We start with a 94-residue minibinder that lies against its target, a MarR-type helix-turn-helix domain protein, using two helices and the loop between them. All the structures and binding effects you will meet here are computed, and none has been measured.

The target sequence is: MSESSCESVAGTLRALVALVRESERAMALRLGLNLTDYRALCALAESGPLTSGRLAEELGCTAATTTAITNRLELHGYVIRERSETDRRLVTLSASPEASQRILNLTFPLVSVLSEQLQALPADQISTVVAFLDVTQDLMRTHLQTLSSKDAT

The starting binder is: SEIIDKLNKLFIEYIQKLWKKGAKVRLLSAFSIFQKFIKKFEKDGKIDIEELAEALRKYVKVVKERYPDSETKYTDKELEEILEDFLEKVKALQ

Structure prediction before any mutation:
């Protein structure tokens, strides 16, 4: 693979990431949310219930900031609090079915078109794309760890 | 349509119940599977309940194999009960 091809891939990935960021802002606006509140809602809507502490960790926010976020989301009717059946002290936060449906309605048209385009490719080409994306995710995870945790001595 | 909105809401609630048991399903991937049945419903006015059940059992099996039991708090029986409750609601709605 030539250096020109590698640079083209890197440039394409950067442009895609920028579009994802713009899409998040547009989605937040459609839901009547600021970007931080939208990101919290998405974490709950895609990954399922989280404790307030796990949500704070996911967002990189303080406990106080996370409480303010979840209070606003609850007032919008976007978040439900539920007490654990096995540990009454444990409260989890989840996206309401209505919020999840709104998010899916906004996102699924793109996912559907992308899925159709990928299914039109030969299986070996799909496998190559998946392998590349898997490696890229792992490299990005490692890089994030370098920025966050390995800075300590 | 209103019926499709209700079907999608039932599916989201099904996924949320799986999450409460600790199943590591992802909403968008699971929703993509269900939308194939919604497209057939739009065309034919029916959802084949047995075909839907098999597709969802297969998906949950794949998820379980990718994330082997590591302290999940669910049994196969519990996930099947949640699935059967969902399927009854879908059947009643169509």

On the binder's first helix, I12 nestles among target P97, S100, Q101 and L104, while W19 covers the target stretch from A45 to P49. The binder's second helix begins with L27 and L28 at target E46, then lays F31, S32 and Q35 against target F108. Binder lysines K9, K20 and K39 pair with target E98, E82 and E116, respectively. Each round mutates the best design so far, the incumbent, and is judged against it.

Round one changes V to N at position 25, in the binder's loop, and the design ranks far lower. The valine only grazes target E46, yet with asparagine the binder cannot be placed with confidence. So slight a contact does not explain the drop, though asparagine may favor a different loop shape.

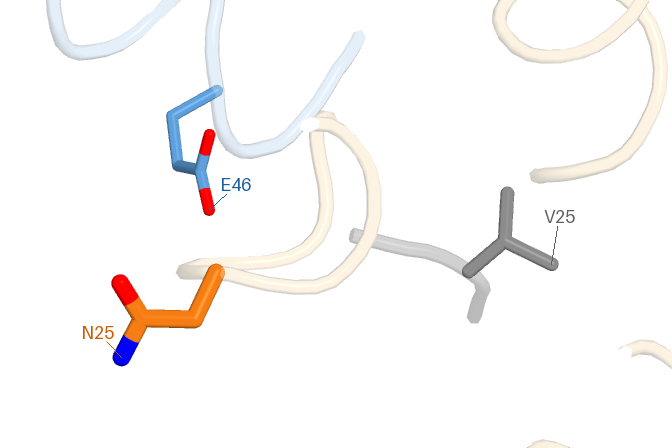
V to N at binder position 25 near target E46, with the variant laid onto the earlier pose, the old side chain in gray, the new in orange and the target in blue. Throughout, dashed lines are the polar contacts of just the one model drawn; a bond that most other predictions lack is treated as absent in the text.

In round two we go from S to F at position 32, on the second helix, and predicted binding is improved. The serine lay against target F108, whereas the phenylalanine reaches target V111 and S115, probably burying more nonpolar surface. The binder shifts, so that its K24 gains a hydrogen bond to the backbone of target P49 and its K20 trades the salt bridge with target E82 for simple packing. This becomes the incumbent.

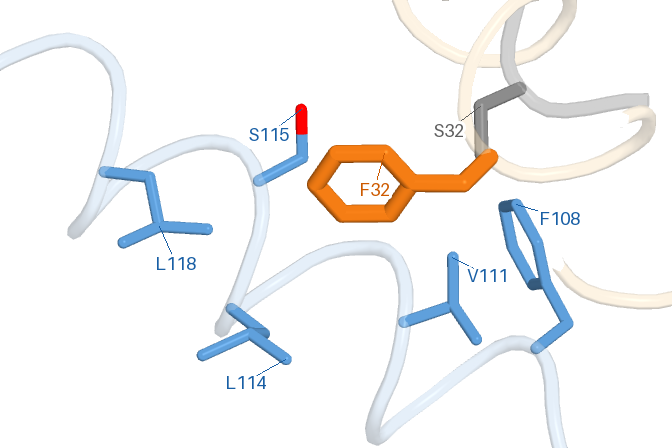
S to F at binder position 32, with target F108, V111 and S115.

Round three tries F to T at position 32, which is inferior by the score. Threonine touches target F108 and V111 but gives up S115, and the pose moves again. With serine and threonine both trailing phenylalanine, the site seems to prefer a larger hydrophobic group. We keep binder F32.

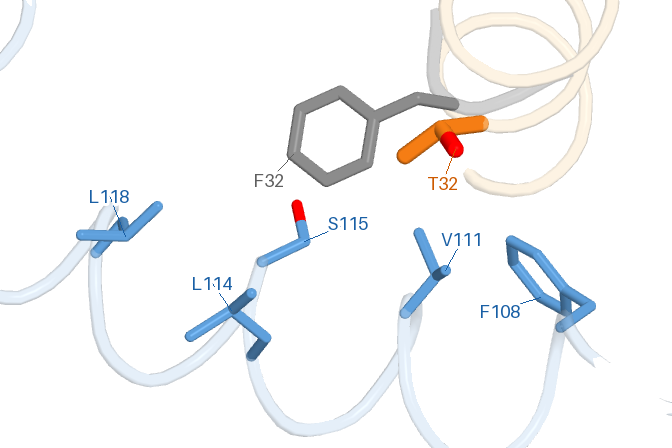
F to T at binder position 32, with target F108, V111 and S115.

Round four combines A to S at position 23, L to V at position 27 and F to L at position 32. Predicted binding is sharply reduced. In the incumbent, binder A23 skims target P49, binder L27 rests on target A45, S100 and L104, and binder F32 covers target V111 and S115. The variant has no reliable placement. The shorter valine may underfill its site, but we cannot separate the three effects.

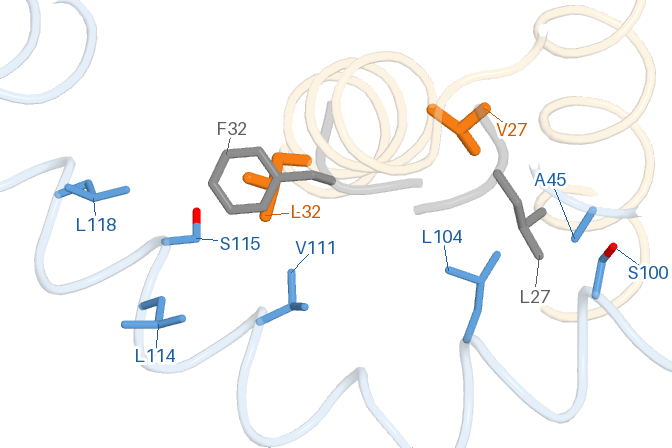
F to L at binder position 32 and L to V at position 27, with target A45, S100, L104, V111 and S115.

With V to A at position 25, in round five, predicted binding is essentially unchanged, and the incumbent stays. Valine brushes target A45, S47 and G48, and alanine still brushes A45 and G48. Valine's bulk appears dispensable, so the earlier trouble may have come from something asparagine introduces.

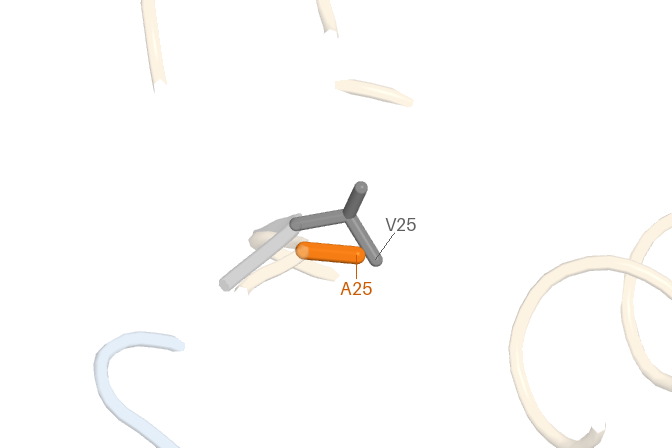
V to A at binder position 25, with no target residue near enough to draw.

Round six brings L to F at position 27, F to Y at position 32 and K to R at position 39, and ranks far lower. The ring at binder position 27 keeps target L104 but exchanges A45 and S100 for E46. The tyrosine keeps target S115 and loses V111. The arginine adds a hydrogen bond to target S115 but lacks the lysine's salt bridge to target E116. As the pose shifts, binder I12 and Q16 leave target P97, suggesting that the combined bulk unsettles the first helix too.

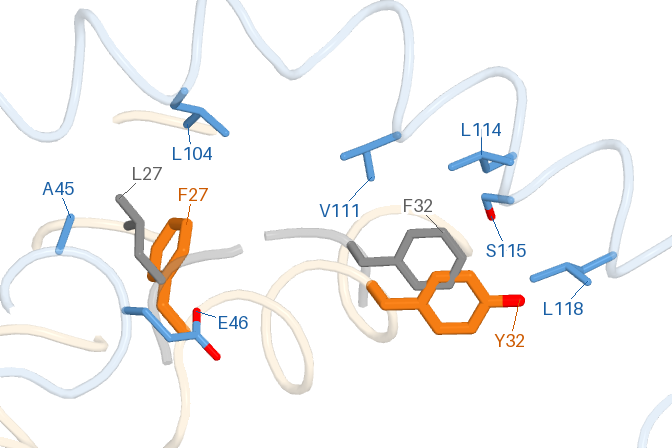
L to F at binder position 27 and F to Y at position 32, with target A45, E46, L104, V111 and S115.

Round seven makes three loop mutations: K to R at position 24, V to L at position 25 and E to I at position 71. The result is far inferior by the score. Binder position 24 loses its hydrogen bond to the backbone of target P49, and the arginine merely skims target S47. The leucine hardly reaches target E46, and the isoleucine gives up the glutamate's contact with target T51. The binder shifts as well, and any of these changes could contribute.

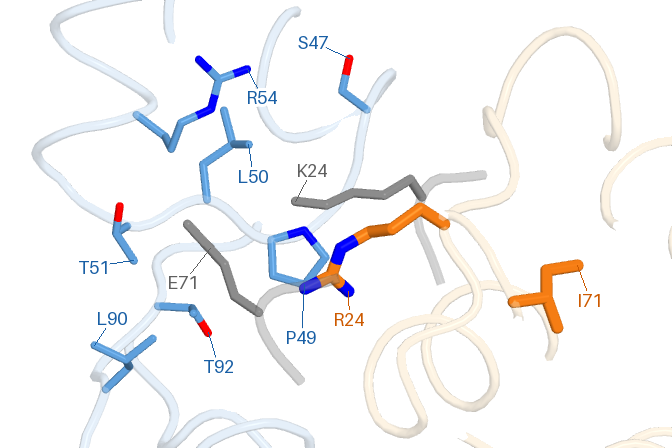
K to R at binder position 24 and E to I at position 71, with target S47, P49 and T51.

In round eight we have I to V at position 12, V to S at position 25 and Q to A at position 35. Predicted binding is greatly reduced, and no dependable pose emerges. Binder I12 had been seated among target P97, S100, Q101 and L104, and binder Q35 against target F108. Trimming both may remove useful packing, although another polar residue at binder position 25 is also a suspect.

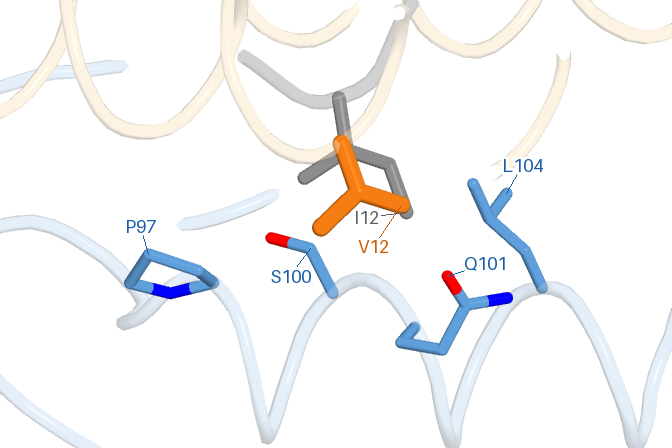
I to V at binder position 12, with the variant laid onto the earlier pose beside target P97, S100, Q101 and L104.

Round nine, K to M at position 24, ranks far lower. The lysine's hydrogen bond to the backbone of target P49 disappears. Methionine instead lies against target I103 and bonds through its backbone to target E46. In the shifted pose, binder Q16 loses its hydrogen bond to target A95, and binder W19 leaves target A45 and P49. The new hydrophobic contact may come at the price of a better overall fit.

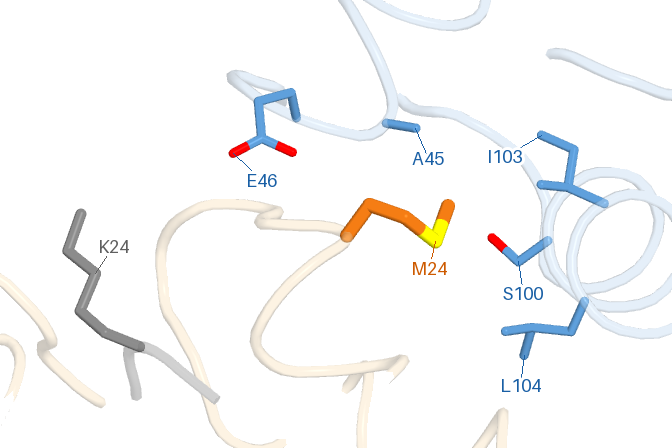
K to M at binder position 24, with the old binder laid onto the new pose near target E46, I103 and L104.

Round ten takes L to Y at position 27, and predicted binding is steeply reduced. Leucine fitted against target A45, S100 and L104, with a backbone hydrogen bond to A45. With tyrosine, the binder's placement becomes uncertain. A long, rigid ring with a polar tip probably suits this snug site poorly.

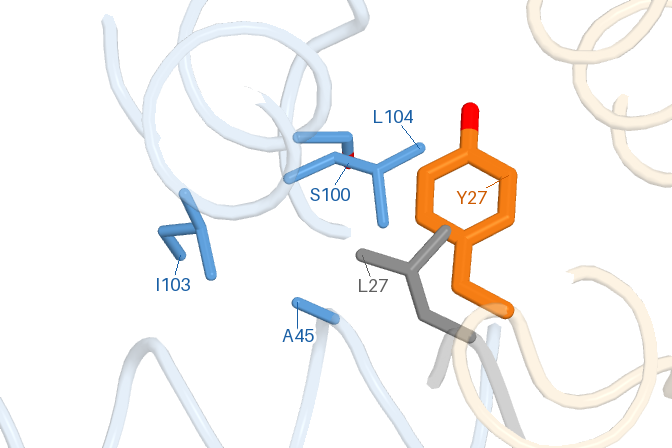
L to Y at binder position 27, with target A45, S100, I103 and L104.

Round eleven joins K to L at position 9, W to Q at position 19 and K to D at position 73, and is superior by the score. Where binder K9 only grazed target Q101, leucine settles on the nonpolar ring of target P97. At binder position 19, tryptophan's broad packing gives way to a glutamine that hydrogen-bonds to the backbone of target E46 and still touches G48. Binder D73 just reaches target T86, where the lysine had no lasting contact. The pose adjusts, and binder L27 switches its backbone bonding from target A45 to E46. We cannot assign the credit, and all three mutations join F32 in the new incumbent.

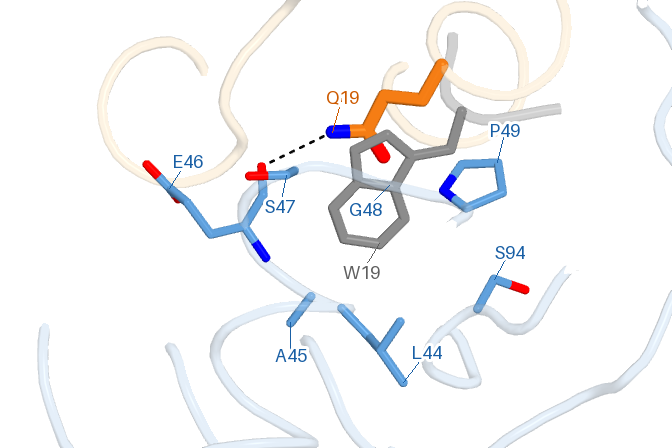
W to Q at binder position 19, with target A45, E46, G48 and P49.

For round twelve, the mutations are K to L at position 20, L to F at position 27 and D to L at position 73. This design ranks far lower. Binder L20 stays on target P49 but cannot make the lysine's salt bridge to target E82, which the incumbent had regained. Binder F27 holds target E46 but loses A45 and L104. Binder L73 now leans on target T86, evidently without making up the difference.

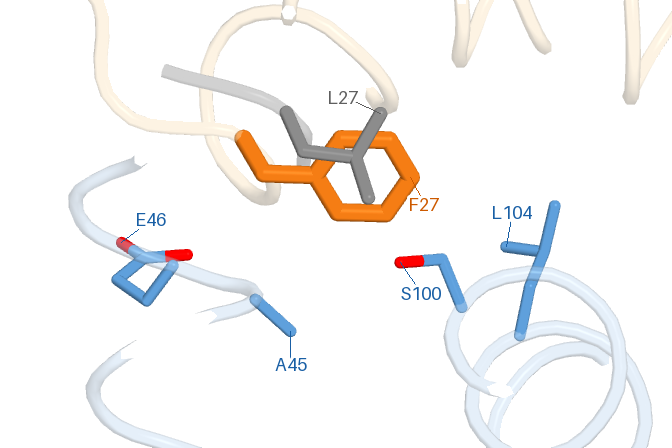
L to F at binder position 27, with target A45, E46, S100 and L104.

Round thirteen, L to G at position 27, is far inferior by the score. The backbone hydrogen bonds to target E46 survive, but the packing against target A45, E46 and L104 is gone. We can infer that the leucine side chain itself matters, for filling the site and perhaps for steadying the start of the helix.

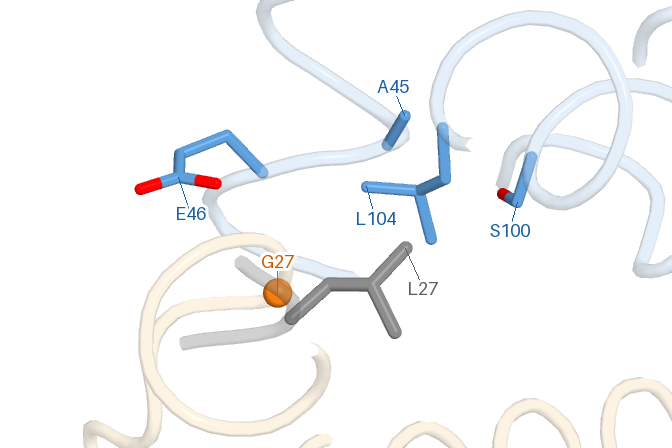
L to G at binder position 27, with target A45, E46, S100 and L104.

Changing E to V at position 13, in round fourteen, leaves predicted binding about the same. Both side chains rest on target P97, so this contact does not seem to need the charge. The glutamate stays.

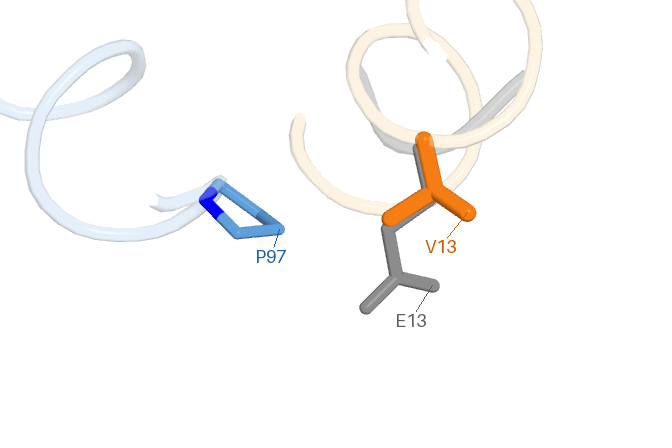
E to V at binder position 13, beside target P97.

Round fifteen changes Y to H at position 67 and ranks about level with the incumbent, which we keep. Neither side chain in this binder loop makes lasting contact with the target. A salt bridge appears between binder R26 and target E46, with no evident benefit.

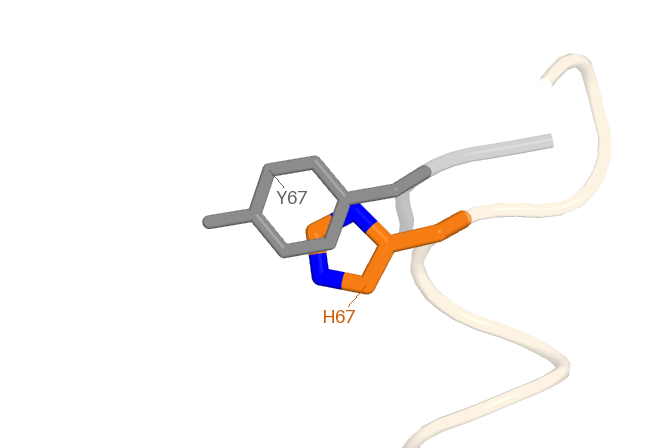
Y to H at binder position 67, with no target residue close enough to show.

In round sixteen it is L to A at position 9, and predicted binding is reduced. Alanine falls short of target P97, and binder E13 and Q16 lose touch with that proline too. This suggests that the leucine, which we retain, supports a small cluster of contacts there.

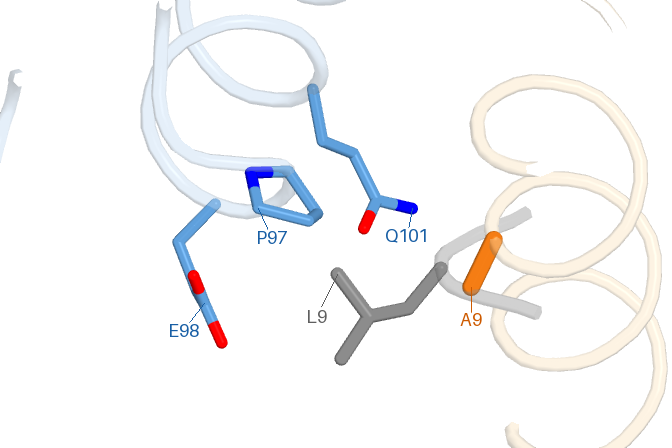
L to A at binder position 9, with target P97, E98 and Q101.

Round seventeen combines E to I at position 13, F to L at position 32 and D to K at position 73. It is comparable by the score, so the incumbent stands. Isoleucine keeps the contact with target P97, leucine covers target F108, V111 and S115 as phenylalanine did, and lysine loses only a faint touch on target T86. Leucine thus looks acceptable at binder position 32, which points to the other mutations in round four, although the background differs.

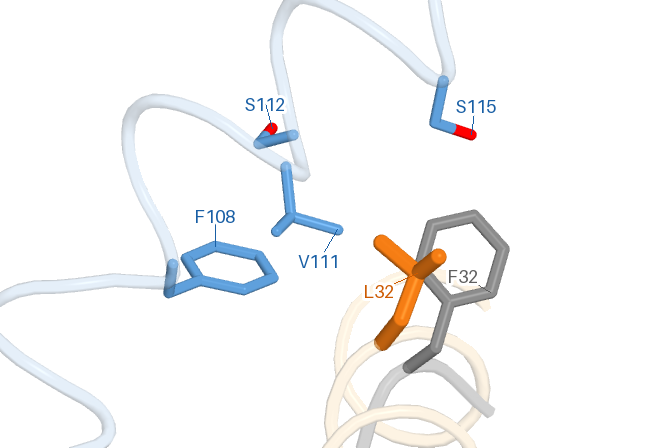
F to L at binder position 32, with target F108, V111, S112 and S115.

The best design overall is therefore the one from round eleven, which ranks far higher than the start and has a confidently predicted interface. It carries K to L at position 9, W to Q at position 19, S to F at position 32 and K to D at position 73.

Its sequence is: SEIIDKLNLLFIEYIQKLQKKGAKVRLLSAFFIFQKFIKKFEKDGKIDIEELAEALRKYVKVVKERYPDSETDYTDKELEEILEDFLEKVKALQ

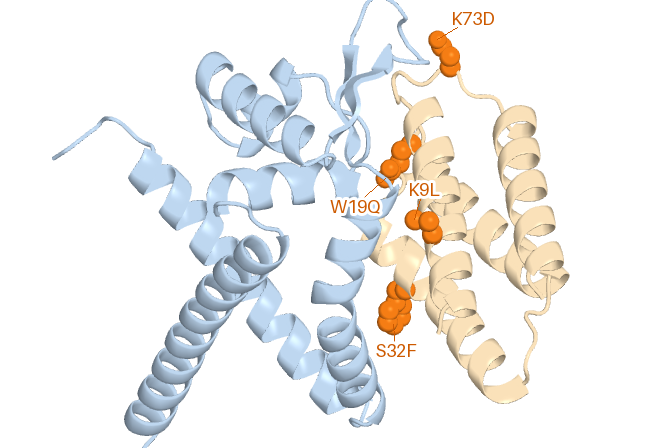
The whole final complex, with the target in pale blue, the binder in pale orange and the side chains that differ from the start as orange spheres.

So what does this target want? Most clearly, the predictions favor leucine at binder position 27, fitted against target A45 and L104 with its backbone bonded to E46. They favor a sizeable hydrophobic residue at binder position 32, phenylalanine or probably leucine, over target F108, V111 and S115. They also favor nonpolar cover for target P97, supplied by binder L9 beside I12. Around this packing, the best design has hydrogen bonds from binder Q16 and Q19 to the target backbone, and salt bridges from binder K20, K21 and K39 to target E82, E85 and E116.

On the binder, the predictions argue against glycine or an aromatic ring at position 27, small polar residues at 32, alanine at 9, methionine at 24 and asparagine at 25. Positions 13 and 67 appear more forgiving, but the loop leading into the second helix deserves care even where it scarcely meets the target.